Changing an antibody Fv against a bacterial beta/gamma crystallin

The target was a bacterial beta/gamma crystallin, possibly a single domain of it: MKKYAVMILCQLCMLMYSATAMAATAINADGYYKGIKLCGKVKVVEHFADIKVKVVESFPDLRVKVVNAFPDAIGKWQFVEHGEDFTVQFVESFPDIKIKYVESFPGVE

The starting Fv, with its heavy (HC) and light (LC) chains each numbered sequentially, was: VH: EVTLKESGPALVKPTQTLTLTCTFSGFSFSTSGVAVGWIRQPPGKALEWLANIWSSDKKNYNPSLKNRLTISKDTSKNQVVLTMTNMDPVDTATYYCARENHISTSVWGQGTMVTVSS VL: DIQMTQSPSSLSASVGDRVTITCLASEDVIGLLAWYQQKPGKAPKLLIYAASTLESGVPSRFSGSGSGTDYTLTISSLQPEDFATYYCQQMLKTPYTFGGGTKVEIK

Predicted complex (target, then binder):
């Protein structure tokens, strides 16, 4: 009885820790970061962006496909100078999200 | 008002080591996910990418020139340094430093001409 | 390394002409392609990034298109100040290779 309770509690802690770590990256299953839908027209800025982004080779939070029109699904980003839906700032440390550029299957990992 | 400026010798003898310094202003490695890269252009020829260094100190080199290139930064001085060993007359080119991000080479220095000759 | 093959290597055109320059990548660069203009004795200037996005201050007669391995720079109505050499660059992975350039000359 105590051994099962301890094992179950440890597994629940590990599951909660994993869920907390995923929530710390903060992209939910619907593809939102803090209320920002992660598709659309994206402007790159140097400071005070809506989202700080690190580009990675593996283990991204979001797979991004660069598109020239119709950025209408999570992970489809059209880079623009004006009329953006949100702003991003590339960073190397303390990113809000990690992205990887892909040809196919943009979206949340 | 981002600017970059290359400095270094205009003339280098074969086998010598070239050292080029890029001094930049209008952006900071400490707050931006940018790199400073080096590109060269022999007279009348195409652009050739050489190396870059990110604010994280991650370094990438053109493999065709591996073992000849070393890149480093001094964040407090807003400087990036490129060293190229064993210079040859075919390395005669204009050398540019430039700000890179993950989608473009956005701002270029004016370039510095380096001639490799006896 | 990703090789970038640019064509034509040179062209002659008149003011008002539509000019098209192509850039072929040896592998899919997934829209991470930039275009530059270089005038004699000057540094390159960024025109287009992300295949189709105009840099701020670039005239709207410049446009970029393409996907996968095939990319195009178009000048819809050539102006006297557009006589220059144009380069593409892939930004997917290092070395961030350039095309061989296209020299646009006045007829």
């Amino acid at each position: 009885m105590k051994k099962y309770a301890v094992m179950i509690l440890c597994q629940l802690c590990m599951l909660m820790y994993s869920a907390t770590a995923m929530a710390a990256t903060a992209i939910n299953a619907d593809g939102y970061y803090k209320g920002i839908k992660l598709c659309g027209k994206v402007k790159v800025v140097e400071h005070f962006a809506d989202i700080k982004v690190k580009v990675v080779e593996s283990f991204p939070d979001l797979r991004v496909k660069v598109v020239n029109a119709f950025p209408d699904a999570i992970g489809k980003w059209q880079f623009v100078e004006h009329g953006e839906d949100f702003t991003v700032q590339f960073v190397e440390s303390f990113p809000d999200i990690k992205i990887k550029y892909v040809e196919s299957f943009p979206g949340v990992e | 008002e981002v600017t970059l400026k290359e400095s270094g010798p205009a003339l280098v003898k074969p086998t010598q080591t070239l050292t080029l310094t890029c001094t930049f202003s209008g952006f900071s490695f400490s707050t931006s996910g940018v790199a400073v890269g080096w590109i060269r252009q022999p007279p009348g020829k195409a652009l050739e990418w050489l190396a870059n260094i990110w604010s994280s100190d991650k370094k990438n080199y053109n493999p065709s020139l591996k073992n000849r290139l070393t890149i480093s930064k001094d964040t407090s001085k807003n400087q990036v340094v490129l060293t190229m060993t064993n210079m040859d007359p075919v390395d005669t080119a204009t050398y540019y430093c430039a700000r890179e991000n993950h989608i473009s080479t956005s701002v270029w220095g004016q370039g510095t001409m380096v001639t490799v000759s006896s | 390394d990703i090789q970038m093959t640019q064509s034509p290597s040179s062209l002659s055109a008149s003011v008002g002409d539509r000019v098209t320059i192509t850039c072929l990548a040896s592998e899919d660069v997934i829209g991470l392609l930039a275009w530059y203009q270089q005038k004699p004795g000057k540094a390159p200037k960024l025109l287009i990034y992300a295949a189709s996005t105009l840099e701020s201050g670039v005239p709207s007669r410049f446009s970029g298109s393409g996907s996968g391995t095939d990319y195009t720079l178009t000048i819809s109505s050539l102006q006297p100040e557009d006589f220059a050499t144009y380069y593409c660059q892939q930004m997917l992975k290092t070395p961030y290779t350039f095309g061989g350039g296209t020299k646009v000359e006045i007829k």

Every structure and effect on binding described here was computed, so each is at best a plausible estimate and none is a measurement.

Round 1 combined LC p.Ile30Val, p.Gly31Trp and p.Leu32Trp, and predicted affinity was far lower than for the starting design, which remained the incumbent. LC Ile30 had rested against target Tyr101, Val102 and Glu103, LC Gly31 had grazed target Val66, and LC Leu32 had met target Tyr101. The variant could not be placed reliably. Adjacent tryptophans may have overcrowded this loop, though no change was tested alone.

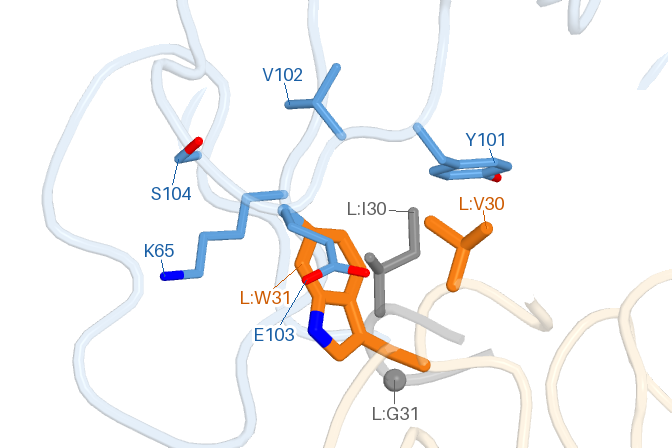
LC p.Ile30Val and p.Gly31Trp near target Tyr101, Val102 and Glu103, with old side chains in gray, new ones in orange and target residues in blue. In every panel, a dashed line is a polar contact in that particular model; only those that persist from model to model count as bonds in the text.

In round 2, HC p.Gly33Met and p.Ile103Met came with LC p.Leu32Val, and the modelled interface deteriorated sharply. HC Gly33 had formed a backbone-to-backbone hydrogen bond with target Phe90, while HC Ile103 and LC Leu32 had leaned on target Phe79 and Tyr101, respectively. No dependable pose emerged. The new residues were all hydrophobic, so their size or shape may have been the difficulty.

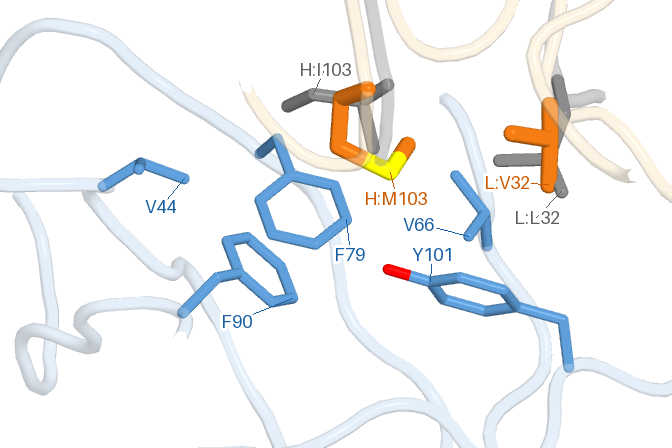
HC p.Ile103Met and LC p.Leu32Val with target Val44, Phe79, Phe90 and Tyr101.

Round 3 tried LC p.Thr53Phe alone and gave much lower predicted affinity. The threonine had hydrogen-bonded to the backbone of target Phe79 and fitted against that residue and target Val80. Phenylalanine has no hydroxyl and needs much more room, either of which could explain why the variant found no convincing position.

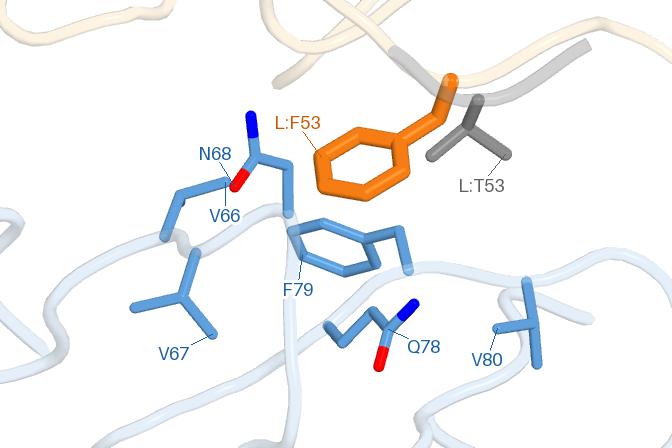
LC p.Thr53Phe beside target Asn68, Phe79 and Val80.

With HC p.Thr31Ser in round 4, predicted affinity was essentially unchanged, and the incumbent stayed. The threonine had only brushed target Gln89, and serine made no consistent contact. A methyl group at the edge of the site apparently mattered little.

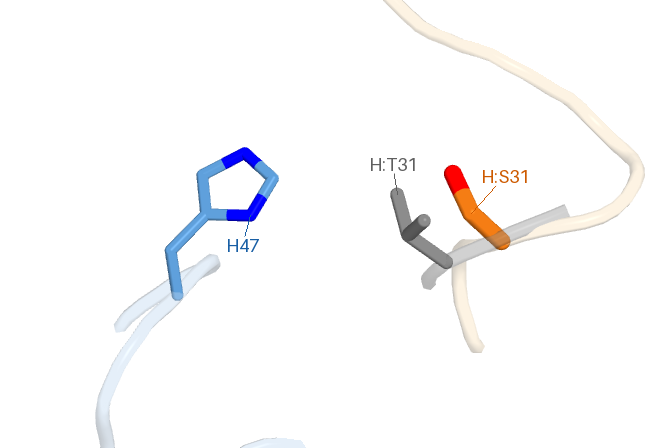
HC p.Thr31Ser with target His47.

Round 5 paired HC p.Ser106Ala with LC p.Glu55Gln. The modelled interface improved, and this design became the incumbent. HC position 106 had no lasting contact before or after. LC Glu55, however, had sat close to the similarly negative target Glu81, which the neutral glutamine touched only lightly. Relief of charge repulsion was a plausible reason for the gain, although the changes were not separated. Elsewhere, HC His102 acquired a hydrogen bond to target Glu92.

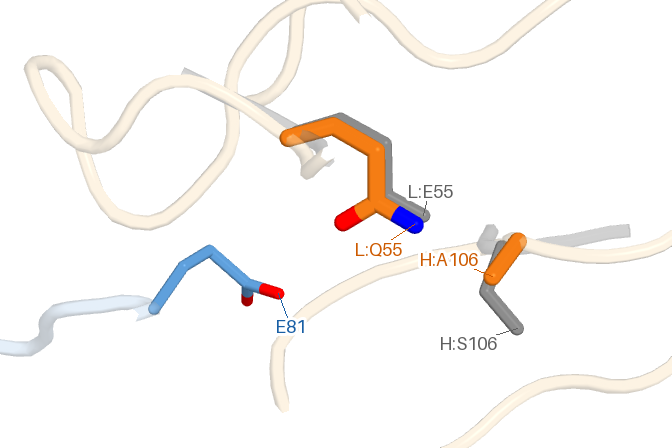
LC p.Glu55Gln and HC p.Ser106Ala, shown with target Glu81.

Round 6 introduced HC p.Ser28Leu, and predicted affinity was higher, so the change was carried forward. Neither residue at this CDR-H1 position made steady contact with the target. HC His102 even lost its hydrogen bond to target Glu92, and HC Ile103 came away from target Val44. The contacts did not explain the gain.

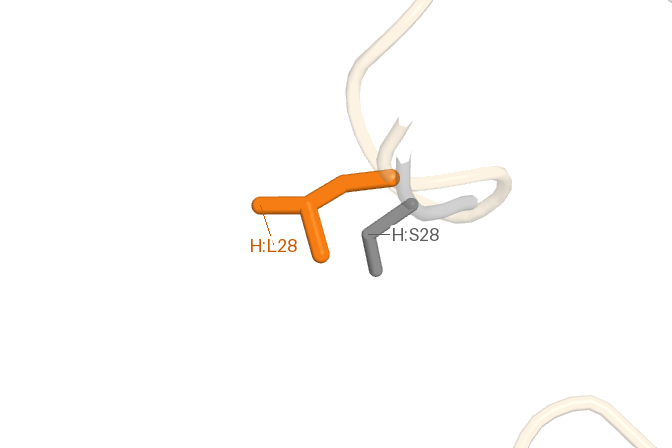
HC p.Ser28Leu, with no target residue near enough to be drawn.

Round 7 brought together HC p.Ser32Leu, HC p.Trp54Tyr and LC p.Ile30Asn. The modelled interface improved, and all three entered the incumbent. Where HC Ser32 had skimmed target Phe90, the larger leucine lay against target Glu46 and His47. HC Tyr54 covered target Glu92 as the tryptophan had. LC Asn30 kept the contacts with target Tyr101, Val102 and Glu103, while adding a hydrogen bond to the backbone of Tyr101 and another from its own backbone to Glu103.

Target Glu92 also gained a salt bridge with HC Lys58 and recovered its bond with HC His102, and HC Ile103 shifted from target Phe79 to Val44. Both added packing and better polar pairing may have helped, but no single change could be credited.

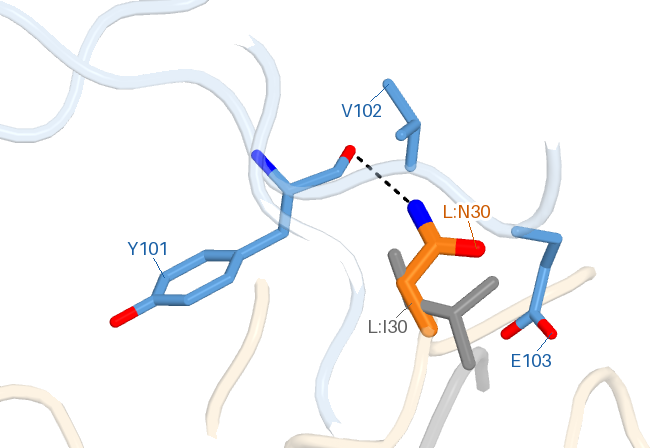
LC p.Ile30Asn alongside target Tyr101, Val102 and Glu103.

In round 8, HC p.Asn101Met and p.His102Ile left predicted affinity far below the incumbent's. Within CDR-H3, Asn101 had lightly touched target Val44 and Phe90, and His102 had rested on target Phe90 while hydrogen-bonding to target Glu92. The variant had no trustworthy pose. Histidine can serve an aromatic neighbor and an acidic one together, whereas isoleucine offers only a nonpolar surface, which may have contributed.

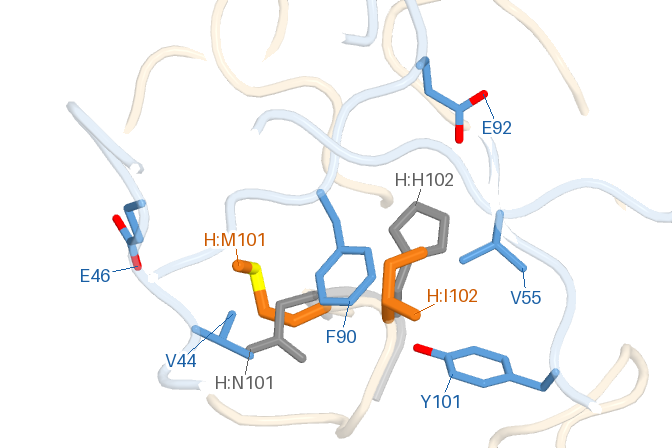
HC p.Asn101Met and p.His102Ile among target Val44, Val55, Phe90 and Glu92.

Round 9 tested HC p.Ile103Trp with LC p.Thr53Leu and p.Ser56Asn, and the modelled interface deteriorated severely. HC Ile103 had nestled against target Val44 and Phe90, LC Thr53 had bonded to the backbone of target Phe79, and LC Ser56 had just reached target Glu81 and His82. No clear arrangement replaced this one. Losing the threonine hydroxyl, as in round 3, was one possible cause, and the bulk of tryptophan was another.

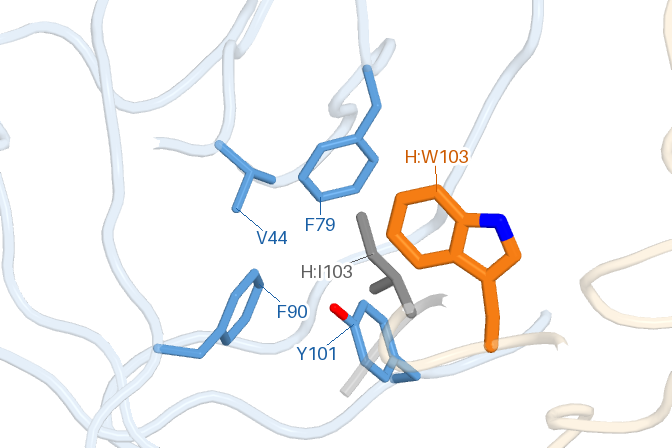
HC p.Ile103Trp with target Val44, Phe79, Phe90 and Tyr101.

LC p.Asn30His, p.Ala50Trp and p.Ser56Arg made up round 10, in which predicted affinity was far lower. The changes replaced the asparagine bonded to the backbone of target Tyr101, the alanine against target Phe79 and the serine near target Glu81. Each new side chain was larger, suggesting crowding, but the pose was too uncertain to show where.

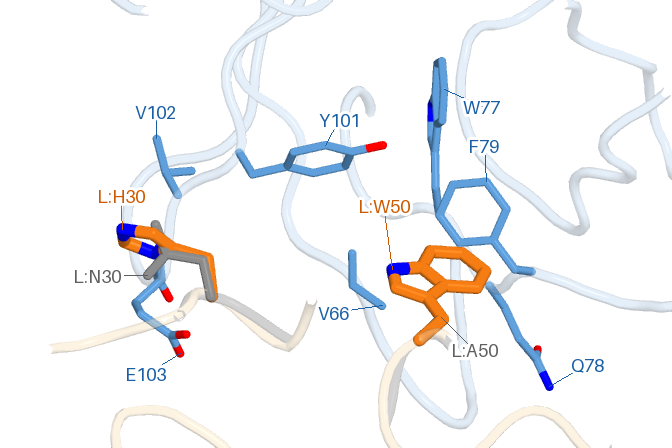
LC p.Asn30His and p.Ala50Trp laid onto the earlier design's pose, with target Val66, Phe79, Tyr101 and Glu103.

Round 11 made the single change HC p.Tyr54Arg, and the modelled interface deteriorated. Arginine kept the tyrosine's contact with target Glu92 and formed a salt bridge to it, and HC Ser56 also moved against that glutamate. Yet Glu92 lost its salt bridge with HC Lys58 and its hydrogen bond with HC His102. The new charge seemed to displace existing partners, a risk when an acid is already well paired.

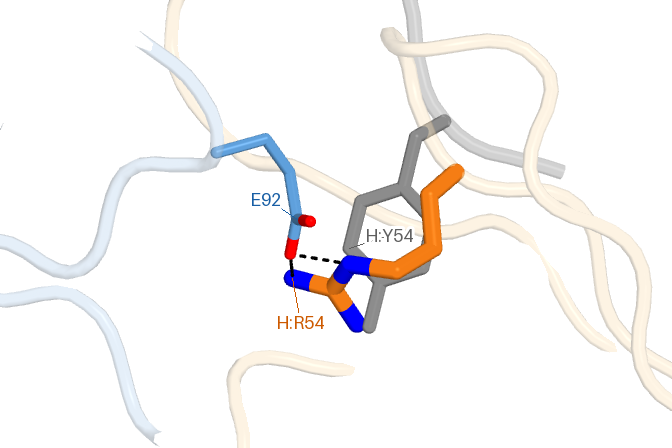
HC p.Tyr54Arg next to target Glu92.

After LC p.Asn30Ser in round 12, predicted affinity held about level, and the incumbent kept its asparagine. Serine still touched target Tyr101 but gave up the hydrogen bonds and the contacts with target Val102 and Glu103. This suggested that those interactions were worth less than they appeared, and cautioned against attributing round 7 to them.

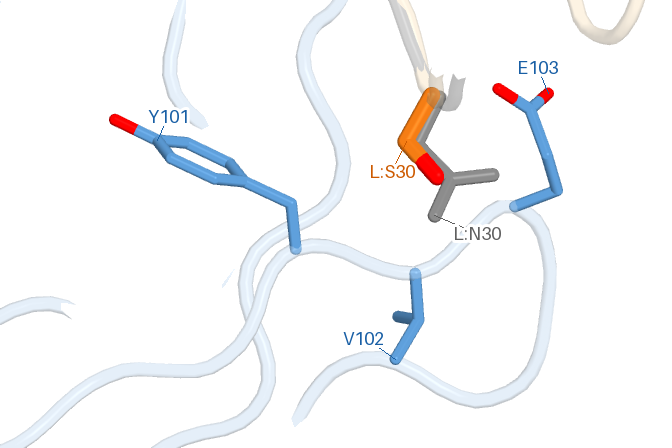
LC p.Asn30Ser near target Tyr101, Val102 and Glu103.

Round 13 combined LC p.Gly31Asp and p.Ala50Val, and the modelled interface deteriorated greatly. Both new side chains pressed against target Val66, and the valine retained alanine's contact with target Phe79. Meanwhile, target Glu103 lost its hydrogen bonds from the backbones of LC Asn30 and Gly68, and target Glu92 lost its bond with HC His102. Extra bulk may have nudged the Fv out of position, and an aspartate against a nonpolar valine may have added a cost.

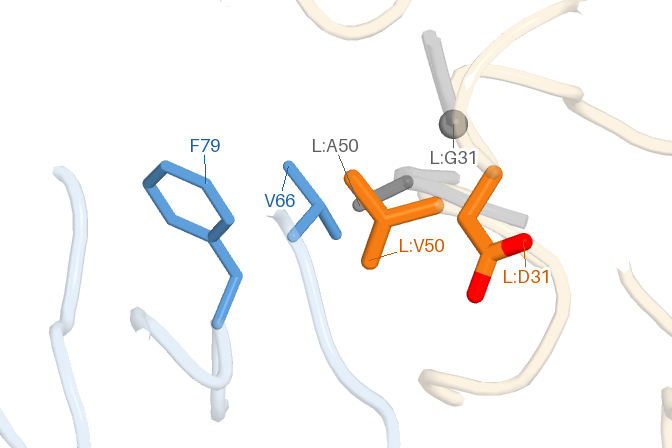
LC p.Gly31Asp and p.Ala50Val with target Val66 and Phe79.

In round 14, LC p.Leu32Ile made little difference to predicted affinity and was not retained. Isoleucine lay against target Tyr101 just as leucine had. Farther away, HC Gly33 regained its backbone hydrogen bond with target Phe90, and HC Ile103 traded target Val44 for Phe79. The tyrosine appeared to accept either of these equally sized hydrophobic partners.

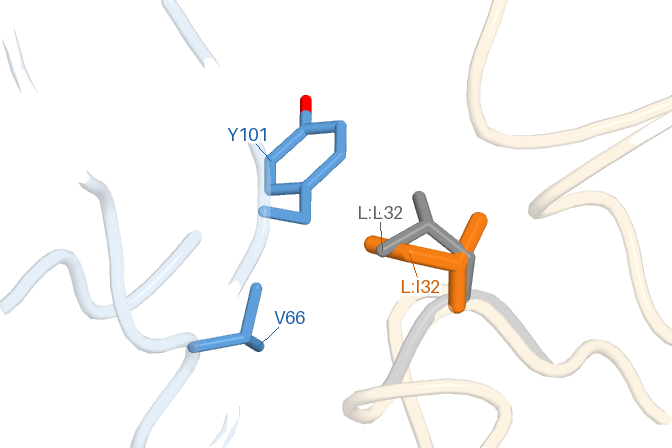
LC p.Leu32Ile beside target Val66 and Tyr101.

Round 15 placed LC p.Tyr49His in the framework, and predicted affinity was lower. Histidine, like tyrosine, both touched and hydrogen-bonded to target Glu81, and the backbone bond between HC Gly33 and target Phe90 reappeared. These contacts did not account for the loss, though the longer tyrosine may have met the glutamate with better geometry.

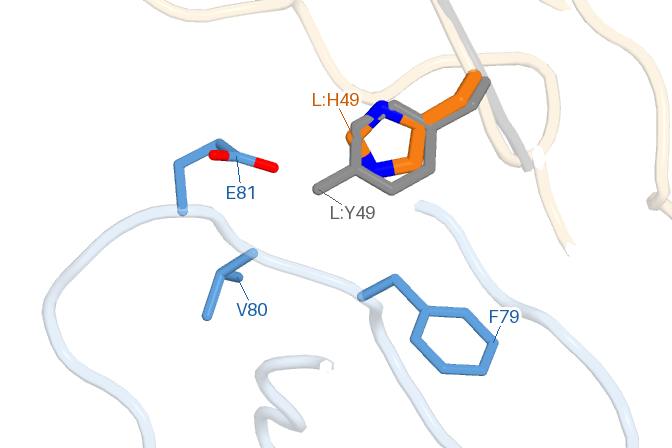
LC p.Tyr49His near target Phe79, Val80 and Glu81.

For round 16, HC p.Lys58His and p.His102Ala were joined by LC p.Tyr49Ile, and the modelled interface deteriorated drastically. Each original residue had partnered a target acid: HC Lys58 and His102 at Glu92, and LC Tyr49 at Glu81. The histidine had also covered target Phe90. No credible pose remained, perhaps because so much polar pairing was removed together.

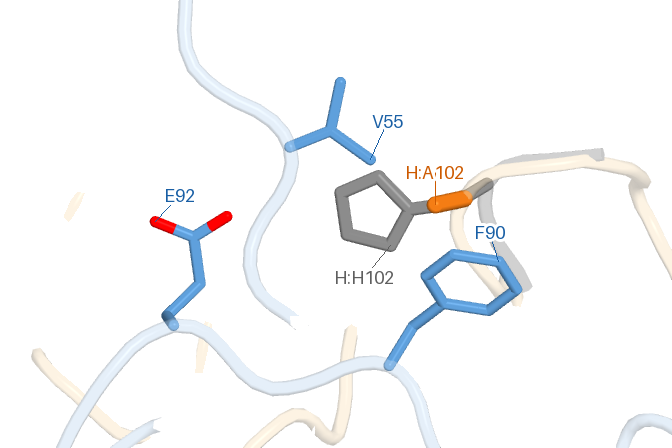
HC p.His102Ala with target Val55, Phe90 and Glu92.

Round 17 tested LC p.Ala50Trp by itself, and predicted affinity was much lower. Alanine's methyl group had sat against target Phe79, whereas the tryptophan variant could not be positioned with confidence. This change was therefore sufficient for a loss like that of round 10. Together with the valine in round 13, it suggested that there was little spare room here.

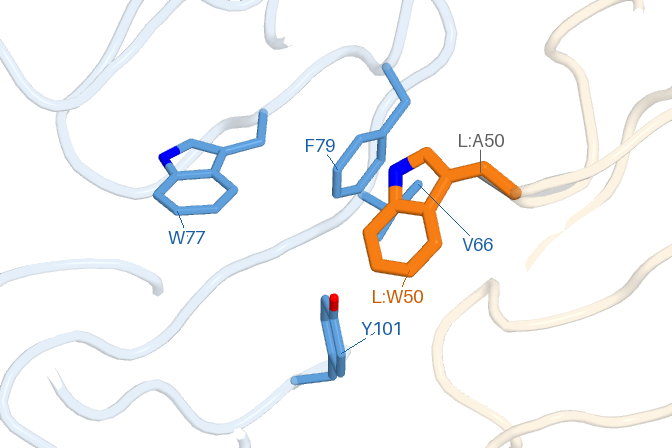
LC p.Ala50Trp laid onto the earlier design's pose, with target Val66, Trp77, Phe79 and Tyr101.

Round 18 coupled HC p.Tyr54Arg with LC p.Asp28Asn, giving lower predicted affinity than the incumbent. Arginine again formed a salt bridge with target Glu92 while HC Lys58 lost its own. LC Asp28 had lain against target Glu103, which asparagine scarcely reached, and LC Asn30 lost its packing against target Tyr101. Any benefit from removing a negative charge near Glu103 was evidently too small to offset the arginine.

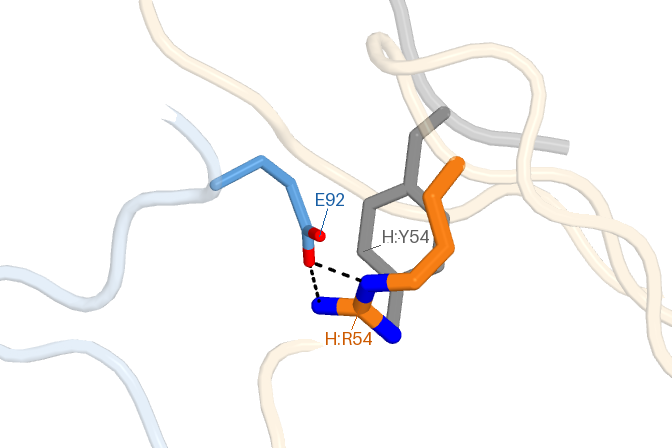
HC p.Tyr54Arg shown with target Glu92.

The best design overall was the incumbent from round 7, with far higher predicted affinity than the start and a confidently modelled interface. It carried HC p.Ser28Leu, p.Ser32Leu, p.Trp54Tyr and p.Ser106Ala, plus LC p.Ile30Asn and p.Glu55Gln.

Its sequence was: VH: EVTLKESGPALVKPTQTLTLTCTFSGFLFSTLGVAVGWIRQPPGKALEWLANIYSSDKKNYNPSLKNRLTISKDTSKNQVVLTMTNMDPVDTATYYCARENHISTAVWGQGTMVTVSS VL: DIQMTQSPSSLSASVGDRVTITCLASEDVNGLLAWYQQKPGKAPKLLIYAASTLQSGVPSRFSGSGSGTDYTLTISSLQPEDFATYYCQQMLKTPYTFGGGTKVEIK

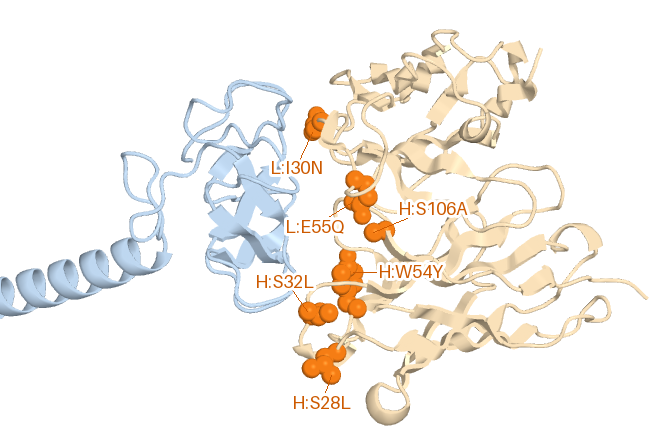
The whole final complex, with the target in pale blue, the binder in pale orange and side chains that differ from the start as orange spheres.

The predictions favored moderately sized side chains over the target's nonpolar surface: HC Ile103 on target Val44 and Phe90, leucine or isoleucine at LC position 32 on target Tyr101, and a small LC Ala50 on target Phe79. Beside it, LC Thr53 supplied a compact hydrogen-bonding partner for the target backbone. LC position 30 accepted asparagine or serine. HC Leu32 against target Glu46 and His47 belonged to a favored combination, while HC Leu28 helped without an evident contact.

Around the target's acids, the favored arrangement paired Glu46 with HC Arg99, Glu92 with HC Tyr54, Lys58 and His102, and Glu81 with LC Tyr49, with a neutral residue nearby at LC position 55. The predictions argued against large aromatics at LC positions 50 and 53, histidine at LC position 49, and a competing arginine at HC position 54. Less certainly, since those changes came in groups, they also argued against enlarging LC Gly31 or replacing HC His102 or Ile103.